Target, a four helix bundle protein from Cyclobacteriaceae: MKNIIVEKTFEFSIKILDSYFYLQSKHHYKLAEQIVKSGTSIGANVVEAQVAQSLKDFISKLEIASKEARETDYWLSLFDREELLQPFEGYCFLKSEIGEIIKILNSIIISFKRKLKTH

Starting binder, a 124-residue nanobody: EVQLLESGGGEVQPGGSLRLSCAASGFTLDDYGMSWYRQAPGKQREWVSTIFDSGKIFYAESVKGRFTISRDNAKNTLYLQMSSLRAEDTAVYYCATLTDPEDDDSYYLFGRYWGQGTLVTVKP

The predicted pose of the binder on its target:
Amino acid sequence: MKNIIVEKTFEFSIKILDSYFYLQSKHHYKLAEQIVKSGTSIGANVVEAQVAQSLKDFISKLEIASKEARETDYWLSLFDREELLQPFEGYCFLKSEIGEIIKILNSIIISFKRKLKTH
Amino acid sequence: EVQLLESGGGEVQPGGSLRLSCAASGFTLDDYGMSWYRQAPGKQREWVSTIFDSGKIFYAESVKGRFTISRDNAKNTLYLQMSSLRAEDTAVYYCATLTDPEDDDSYYLFGRYWGQGTLVTVKP
């Protein structure tokens, strides 16, 4: 069974791949590499957290995912330009969804840090 | 014994409203995150909404603005207020815990406790 953050980060990663191909088609190869690397790492770290070996490892993997999400949000904000991602069909989805992903990751981390303190 | 019991499903016309309930026993739901899921015939279960133990609330994009998750701690009950219902909302609705209330050392994002579900049918 998939959970909220696994599904959202997977859907996000698919659209991040679309943005990568879009930027490549506009010959922005280095910029495309930046956003695809950070943008797909979010879901990869979330998946790694699902097989964590401890509560602390679980939280650590999600904190890495959160850092990657904040970096991706930065790139998406920087790429809000006509020559970059503004005309890309999926840009509004990416910008909205990264904010949601960051909020959900923070909520999960807070909940499990609270659980860690009670033990 | 940890149990979850969904109720409030039924048949409704498009644009109609229903309120689903999930009565929890064996644990205090306020101490845990809670979610709603649904499963349409022939499809995998899909996430609908979550309310975290912090009170932070999230919705699937398909239900944003139409569904409201809430809880009543005095009744130990989770709710899903559904409005502007559409044919694609037809499904069996389940509630679940975010973590396992019987395993304080668990670090799974989903608890394993599902009730029998409650059927929502949106008719043409």

Numbering is sequential along each chain, with no antibody scheme. The structures are computed, and every binding call is a prediction from a modeled interface, not a measurement.

The site is mostly helical. From the binder's CDR2, Phe52 and Phe58 lie along the target helix from Glu100 to Ile108, while Asp53 engages target Ser111 and Arg114. From CDR3, Thr99, Tyr107 and Leu109 cover a hydrophobic patch of target Leu55, Phe58, Ile108 and Phe112. Framework Trp47 and Trp114 meet target Ile4 and Met1, respectively.

## Step 1: Y107P

Predicted affinity class for Y107P: improved. Binder Tyr107 hydrogen-bonds to the target's Ala52 backbone and packs against Ala52, Ser54, Leu55, Phe58 and Phe112; proline keeps only Ser54 and Phe58. Binder Asp105 gains a hydrogen bond to target His119, while binder Ser106 loses one to target Lys115. Proline may stiffen CDR3 in a useful shape, outweighing the lost packing. This becomes the baseline.

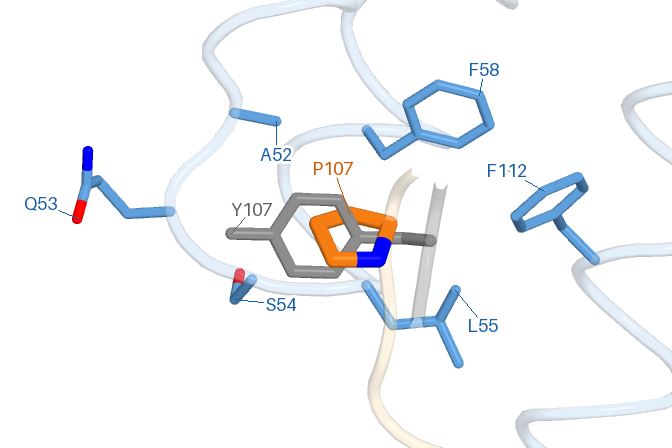
Y107P near target Ala52, Ser54 and Phe58, with the old side chain gray, the new one orange and target residues blue. Throughout, dashed lines are the polar contacts of just the one model drawn; some don't hold up in repeat predictions, and the text doesn't count them.

## Step 2: T99V+D100N+D105G

Here is the call for T99V+D100N+D105G: predicted binding is down. Valine preserves the contact with target Phe112, but asparagine leaves target Lys115 and glycine gives up target His119. Binder Ser106 also loses its backbone hydrogen bond to Lys115. These polar losses plausibly loosen CDR3. The baseline stays.

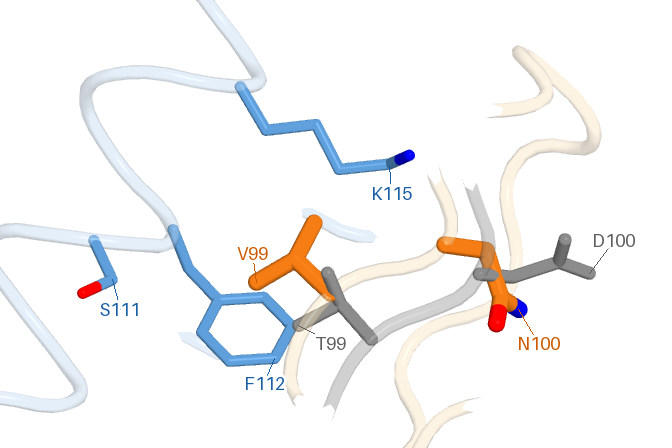
T99V and D100N beside target Ser111, Phe112 and Lys115.

## Step 3: F58V+S106W

Under F58V+S106W, predicted affinity moves sharply downward, and the pair is dropped. No reliable bound arrangement emerges. Valine may be too short to replace binder Phe58 across target Glu100, Lys103, Ile104 and Ser107, or tryptophan may crowd the loop near target Lys115.

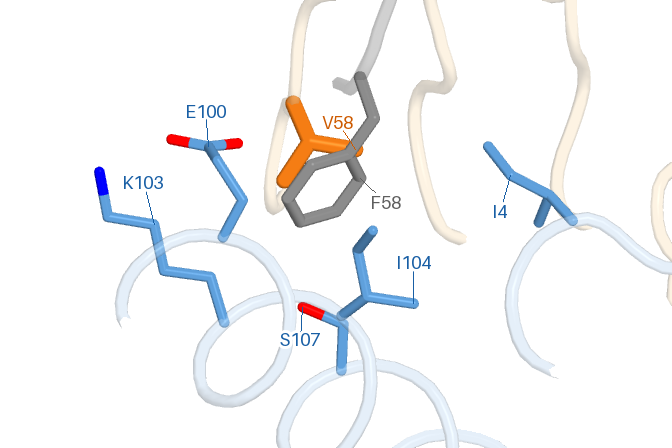
F58V with target Glu100, Lys103, Ile104 and Ser107.

## Step 4: D104P+P107Y

Predicted affinity class for D104P+P107Y: severely compromised. Proline replaces a loosely engaged aspartate and rests on target His119. The restored tyrosine regains target Leu55 and the Ala52 hydrogen bond. Step 1 suggests this reversal is costly, though the new proline may also strain CDR3. Neither is kept.

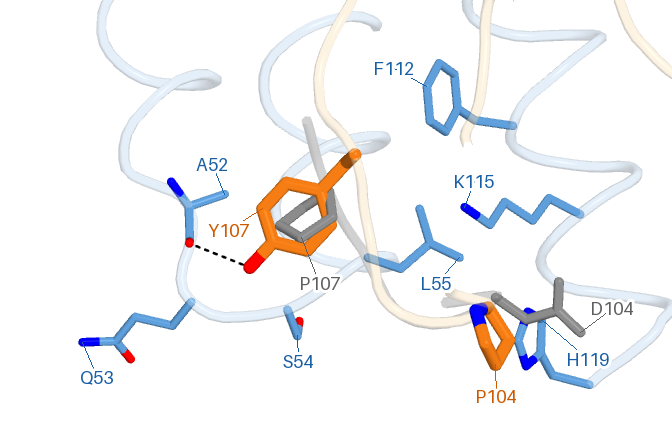
P107Y and D104P with target Ala52, Leu55 and His119.

## Step 5: D105Q+F110D

The call for D105Q+F110D: predicted binding is up. Glutamine stays against target His119 without the hydrogen bond, and aspartate takes over the contact with target Asn3, perhaps suiting that polar neighbor better than a ring. Binder Thr50 and Phe52 now reach target Ile4, and binder Lys64 forms a salt bridge with target Glu100. Both mutations join the baseline, with their separate effects unknown.

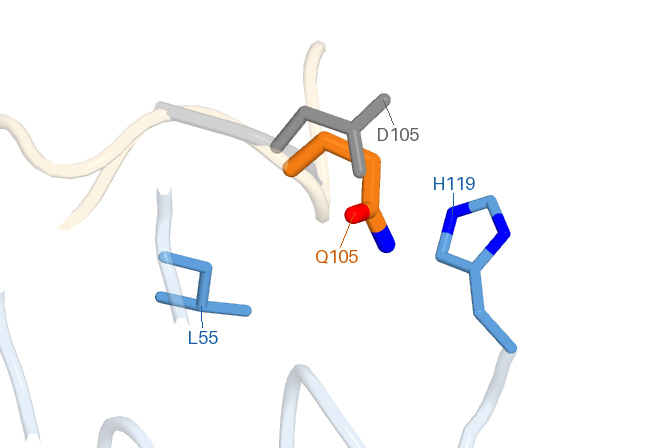
D105Q near target Leu55 and His119.

## Step 6: F52W+T99V+Y108F

Under F52W+T99V+Y108F, modeled affinity falls steeply. The binder cannot be placed with confidence. Tryptophan may overfill the space binder Phe52 occupies among target Ile4, Ser107 and Ile108, but the other mutations also remove hydroxyls near target Phe112. The baseline holds.

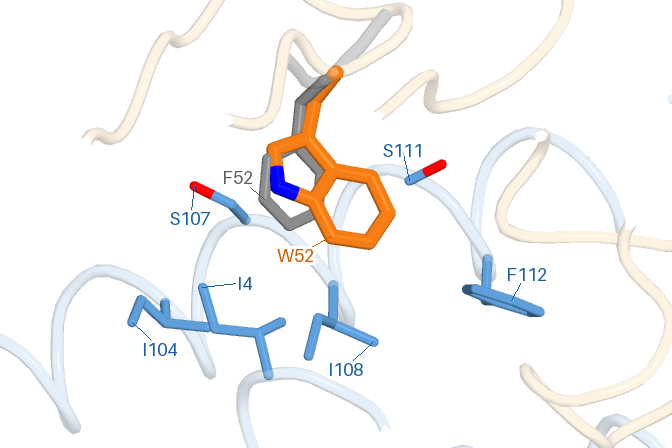
F52W among target Ile4, Ser107 and Ile108.

## Step 7: D104T+Q105Y+Y108T

Expected affinity class for D104T+Q105Y+Y108T: compromised. Binder Thr104 picks up target His119, and binder Tyr105 adds target Leu116 to the His119 contact glutamine makes. Binder position 108 still only grazes target Phe112. These contacts do not explain the decline, and the set is discarded.

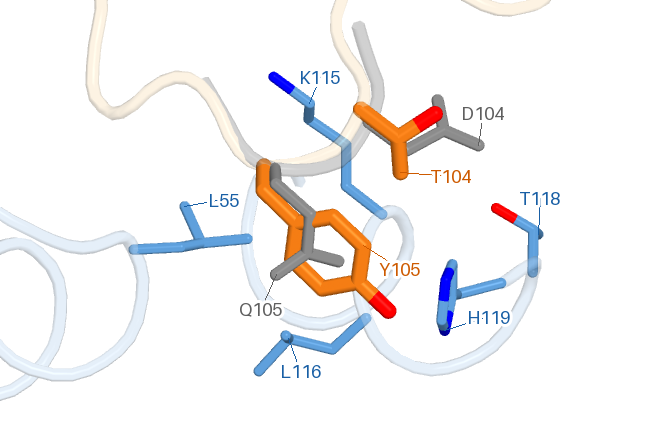
Q105Y and D104T near target Lys115, Leu116 and His119.

## Step 8: F52Q+Q105L+P107Q

Here is the call for F52Q+Q105L+P107Q: predicted binding is far down. There is no dependable complex to inspect. A polar amide beside target Ile4 and Ile108 could hurt, as could losing the binder's rigid Pro107; leucine's effect near target His119 is unresolved. None carries forward.

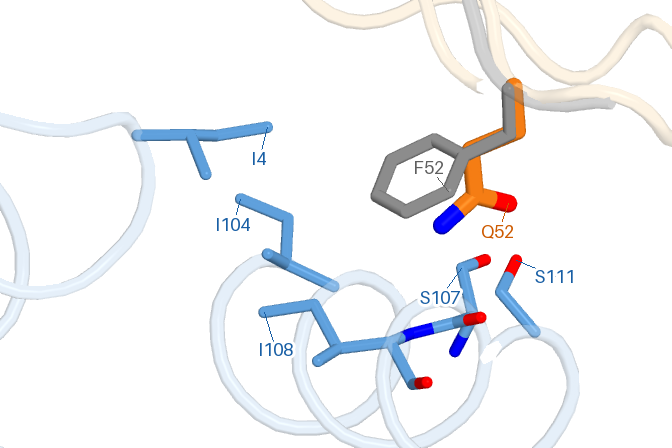
F52Q laid onto the earlier design's pose, with target Ile4, Ser107 and Ile108.

## Step 9: Y59F+D103N+D110Y

Under Y59F+D103N+D110Y, computed affinity moves downward. Binder position 110 trades target Asn3 for Met1, and the other two mutations lose faint contacts with target Glu100 and Lys115. Binder Pro107 gains target Leu55. Removing acidic groups near a lysine-rich site may contribute. The baseline is unchanged.

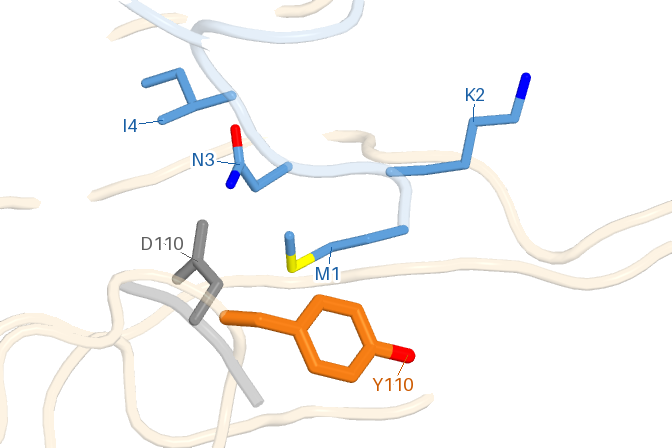
D110Y beside target Met1, Lys2, Asn3 and Ile4.

## Step 10: F52N

Predicted affinity class for F52N: severely compromised. This mutation alone leaves no credible docking geometry and is rejected. Small, polar asparagine probably cannot replace the ring against target Ile4, Ser107 and Ile108. A need for both hydrophobicity and phenylalanine's size would also fit the glutamine and tryptophan variants.

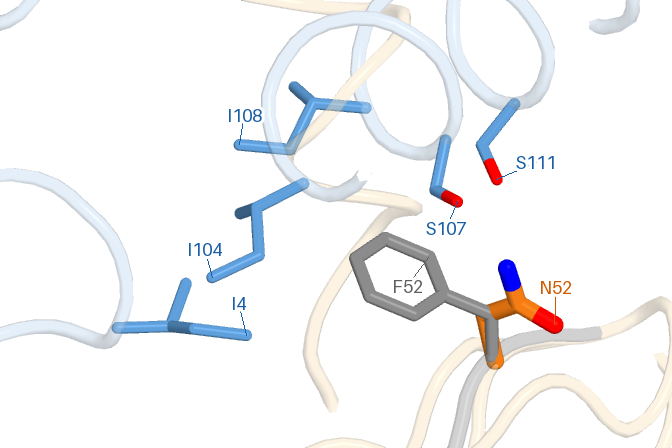
F52N superimposed on the earlier design's pose, with target Ile4, Ser107 and Ile108.

## Step 11: D100G+D103E

The call for D100G+D103E: modeled binding is down sharply. Both positions remain peripheral, with binder 103 shifting from target Lys115 toward His119. Binder Arg45 and Asp110 gain target Met1, but binder Thr50 and Phe52 lose target Ile4, and binder Thr99 loses target Lys115. The aspartates may support the loop's shape, and they stay in the baseline.

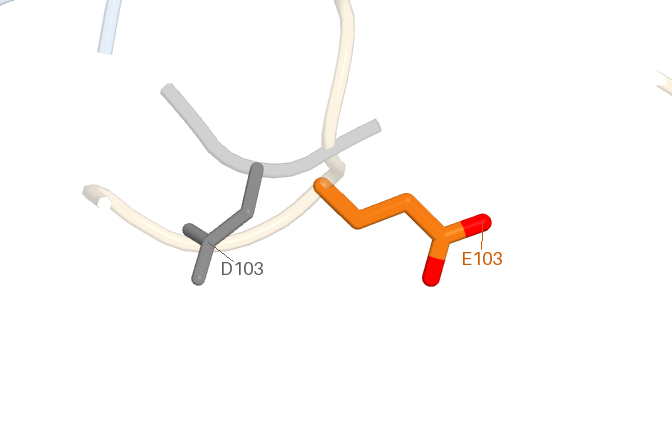
D103E, with no target residue close enough to draw.

## Step 12: L109Y

Under L109Y, predicted affinity moves downward. Tyrosine keeps leucine's contacts with target Asn3, Phe58, Ile108 and Phe112 and adds Ile5. However, binder Thr50 and Phe52 leave target Ile4, and binder Gln105 leaves target His119. The larger ring may wedge neighboring surfaces apart. Leucine is retained.

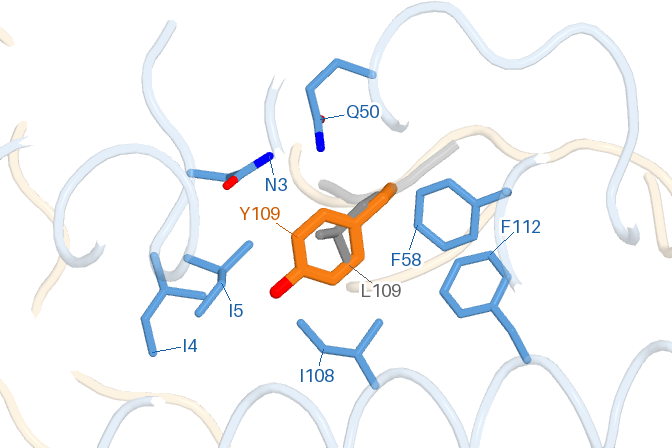
L109Y among target Asn3, Ile5, Phe58, Ile108 and Phe112.

## Step 13: D53S+S106D

Computed affinity class for D53S+S106D: severely compromised. Binder Asp53 hydrogen-bonds to target Ser111 and forms a salt bridge with Arg114; serine offers only a hydrogen bond to Arg114. Binder position 106 keeps its backbone bond to target Lys115, and binder Asp104 gains a hydrogen bond to target His119, but packing at target Ile4 and Lys115 thins. The lost charge pair is a likely cause, though not isolated. Both mutations are dropped.

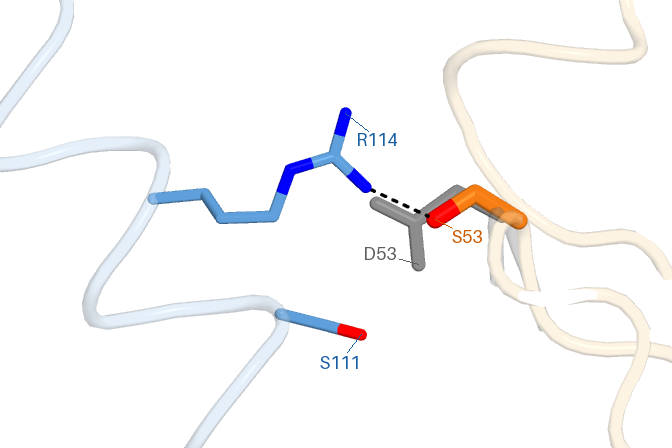
D53S facing target Ser111 and Arg114.

## Step 14: Y32N+S54T+Y108R

Here is the call for Y32N+S54T+Y108R: predicted binding is up. Binder position 32 still makes no stable contact, threonine brushes target Ile110 as well as Arg114, and arginine, like tyrosine, skims target Phe112. The benefit may be indirect: binder Pro107 gains target Ala52 and binder Asp110 hydrogen-bonds to target Asn3, although binder Ser106 loses its backbone bond to target Lys115. All three enter the baseline.

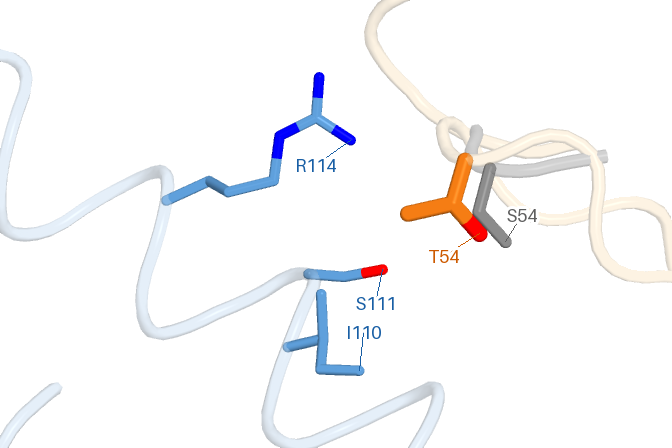
S54T near target Ile110, Ser111 and Arg114.

## Step 15: G111L

Under G111L, predicted affinity essentially does not move. Leucine reaches target Met1, where glycine has no stable contact. That gain may be offset as binder Phe58 loses target Ile4 and binder Asp110 loses its hydrogen bond to target Asn3. Glycine stays.

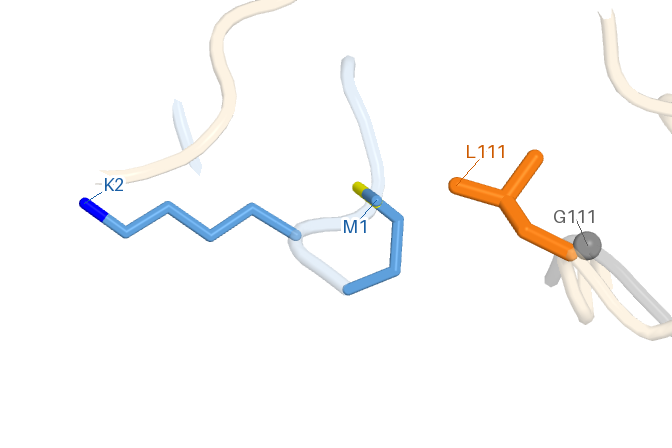
G111L beside target Met1 and Lys2.

## The resulting design

The best design carries Y32N+S54T+D105Q+Y107P+Y108R+F110D. Its modeled interface is confident, and its predicted binding is far better than the starting binder's.

Final sequence: EVQLLESGGGEVQPGGSLRLSCAASGFTLDDNGMSWYRQAPGKQREWVSTIFDTGKIFYAESVKGRFTISRDNAKNTLYLQMSSLRAEDTAVYYCATLTDPEDDQSPRLDGRYWGQGTLVTVKP

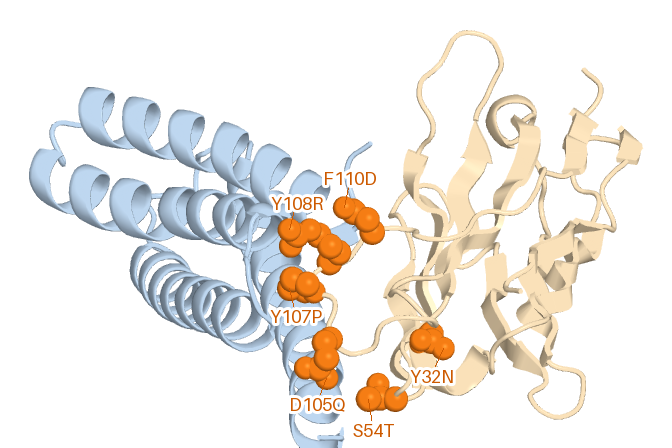
The final complex, target pale blue and binder pale orange, with side chains that differ from the start as orange spheres.

## What this target wants

The predictions favor a closely fitted hydrophobic center. Binder Phe52 against target Ile108, binder Leu109 against target Ile108 and Phe112, and a compact binder Pro107 near target Ala52, Ser54 and Phe58 each have support from a single mutation. The aromatic binder Phe58 along target Lys103 and Ile104, and the acidic binder Asp53 opposite target Arg114, have support only from combined mutations.

Around that center, the favored model pairs binder Lys64 with target Glu100, binder Asp110 with target Asn3, and binder Thr99 with target Phe112 and Lys115. Framework aromatics cover target Met1 and Ile4.

On the binder, the predictions argue against a small polar residue at 52, tyrosine at 107 or 109 and, less directly, replacing the aspartates at 53, 100 and 103. They favor preserving the central fit over adding bulk for extra contact.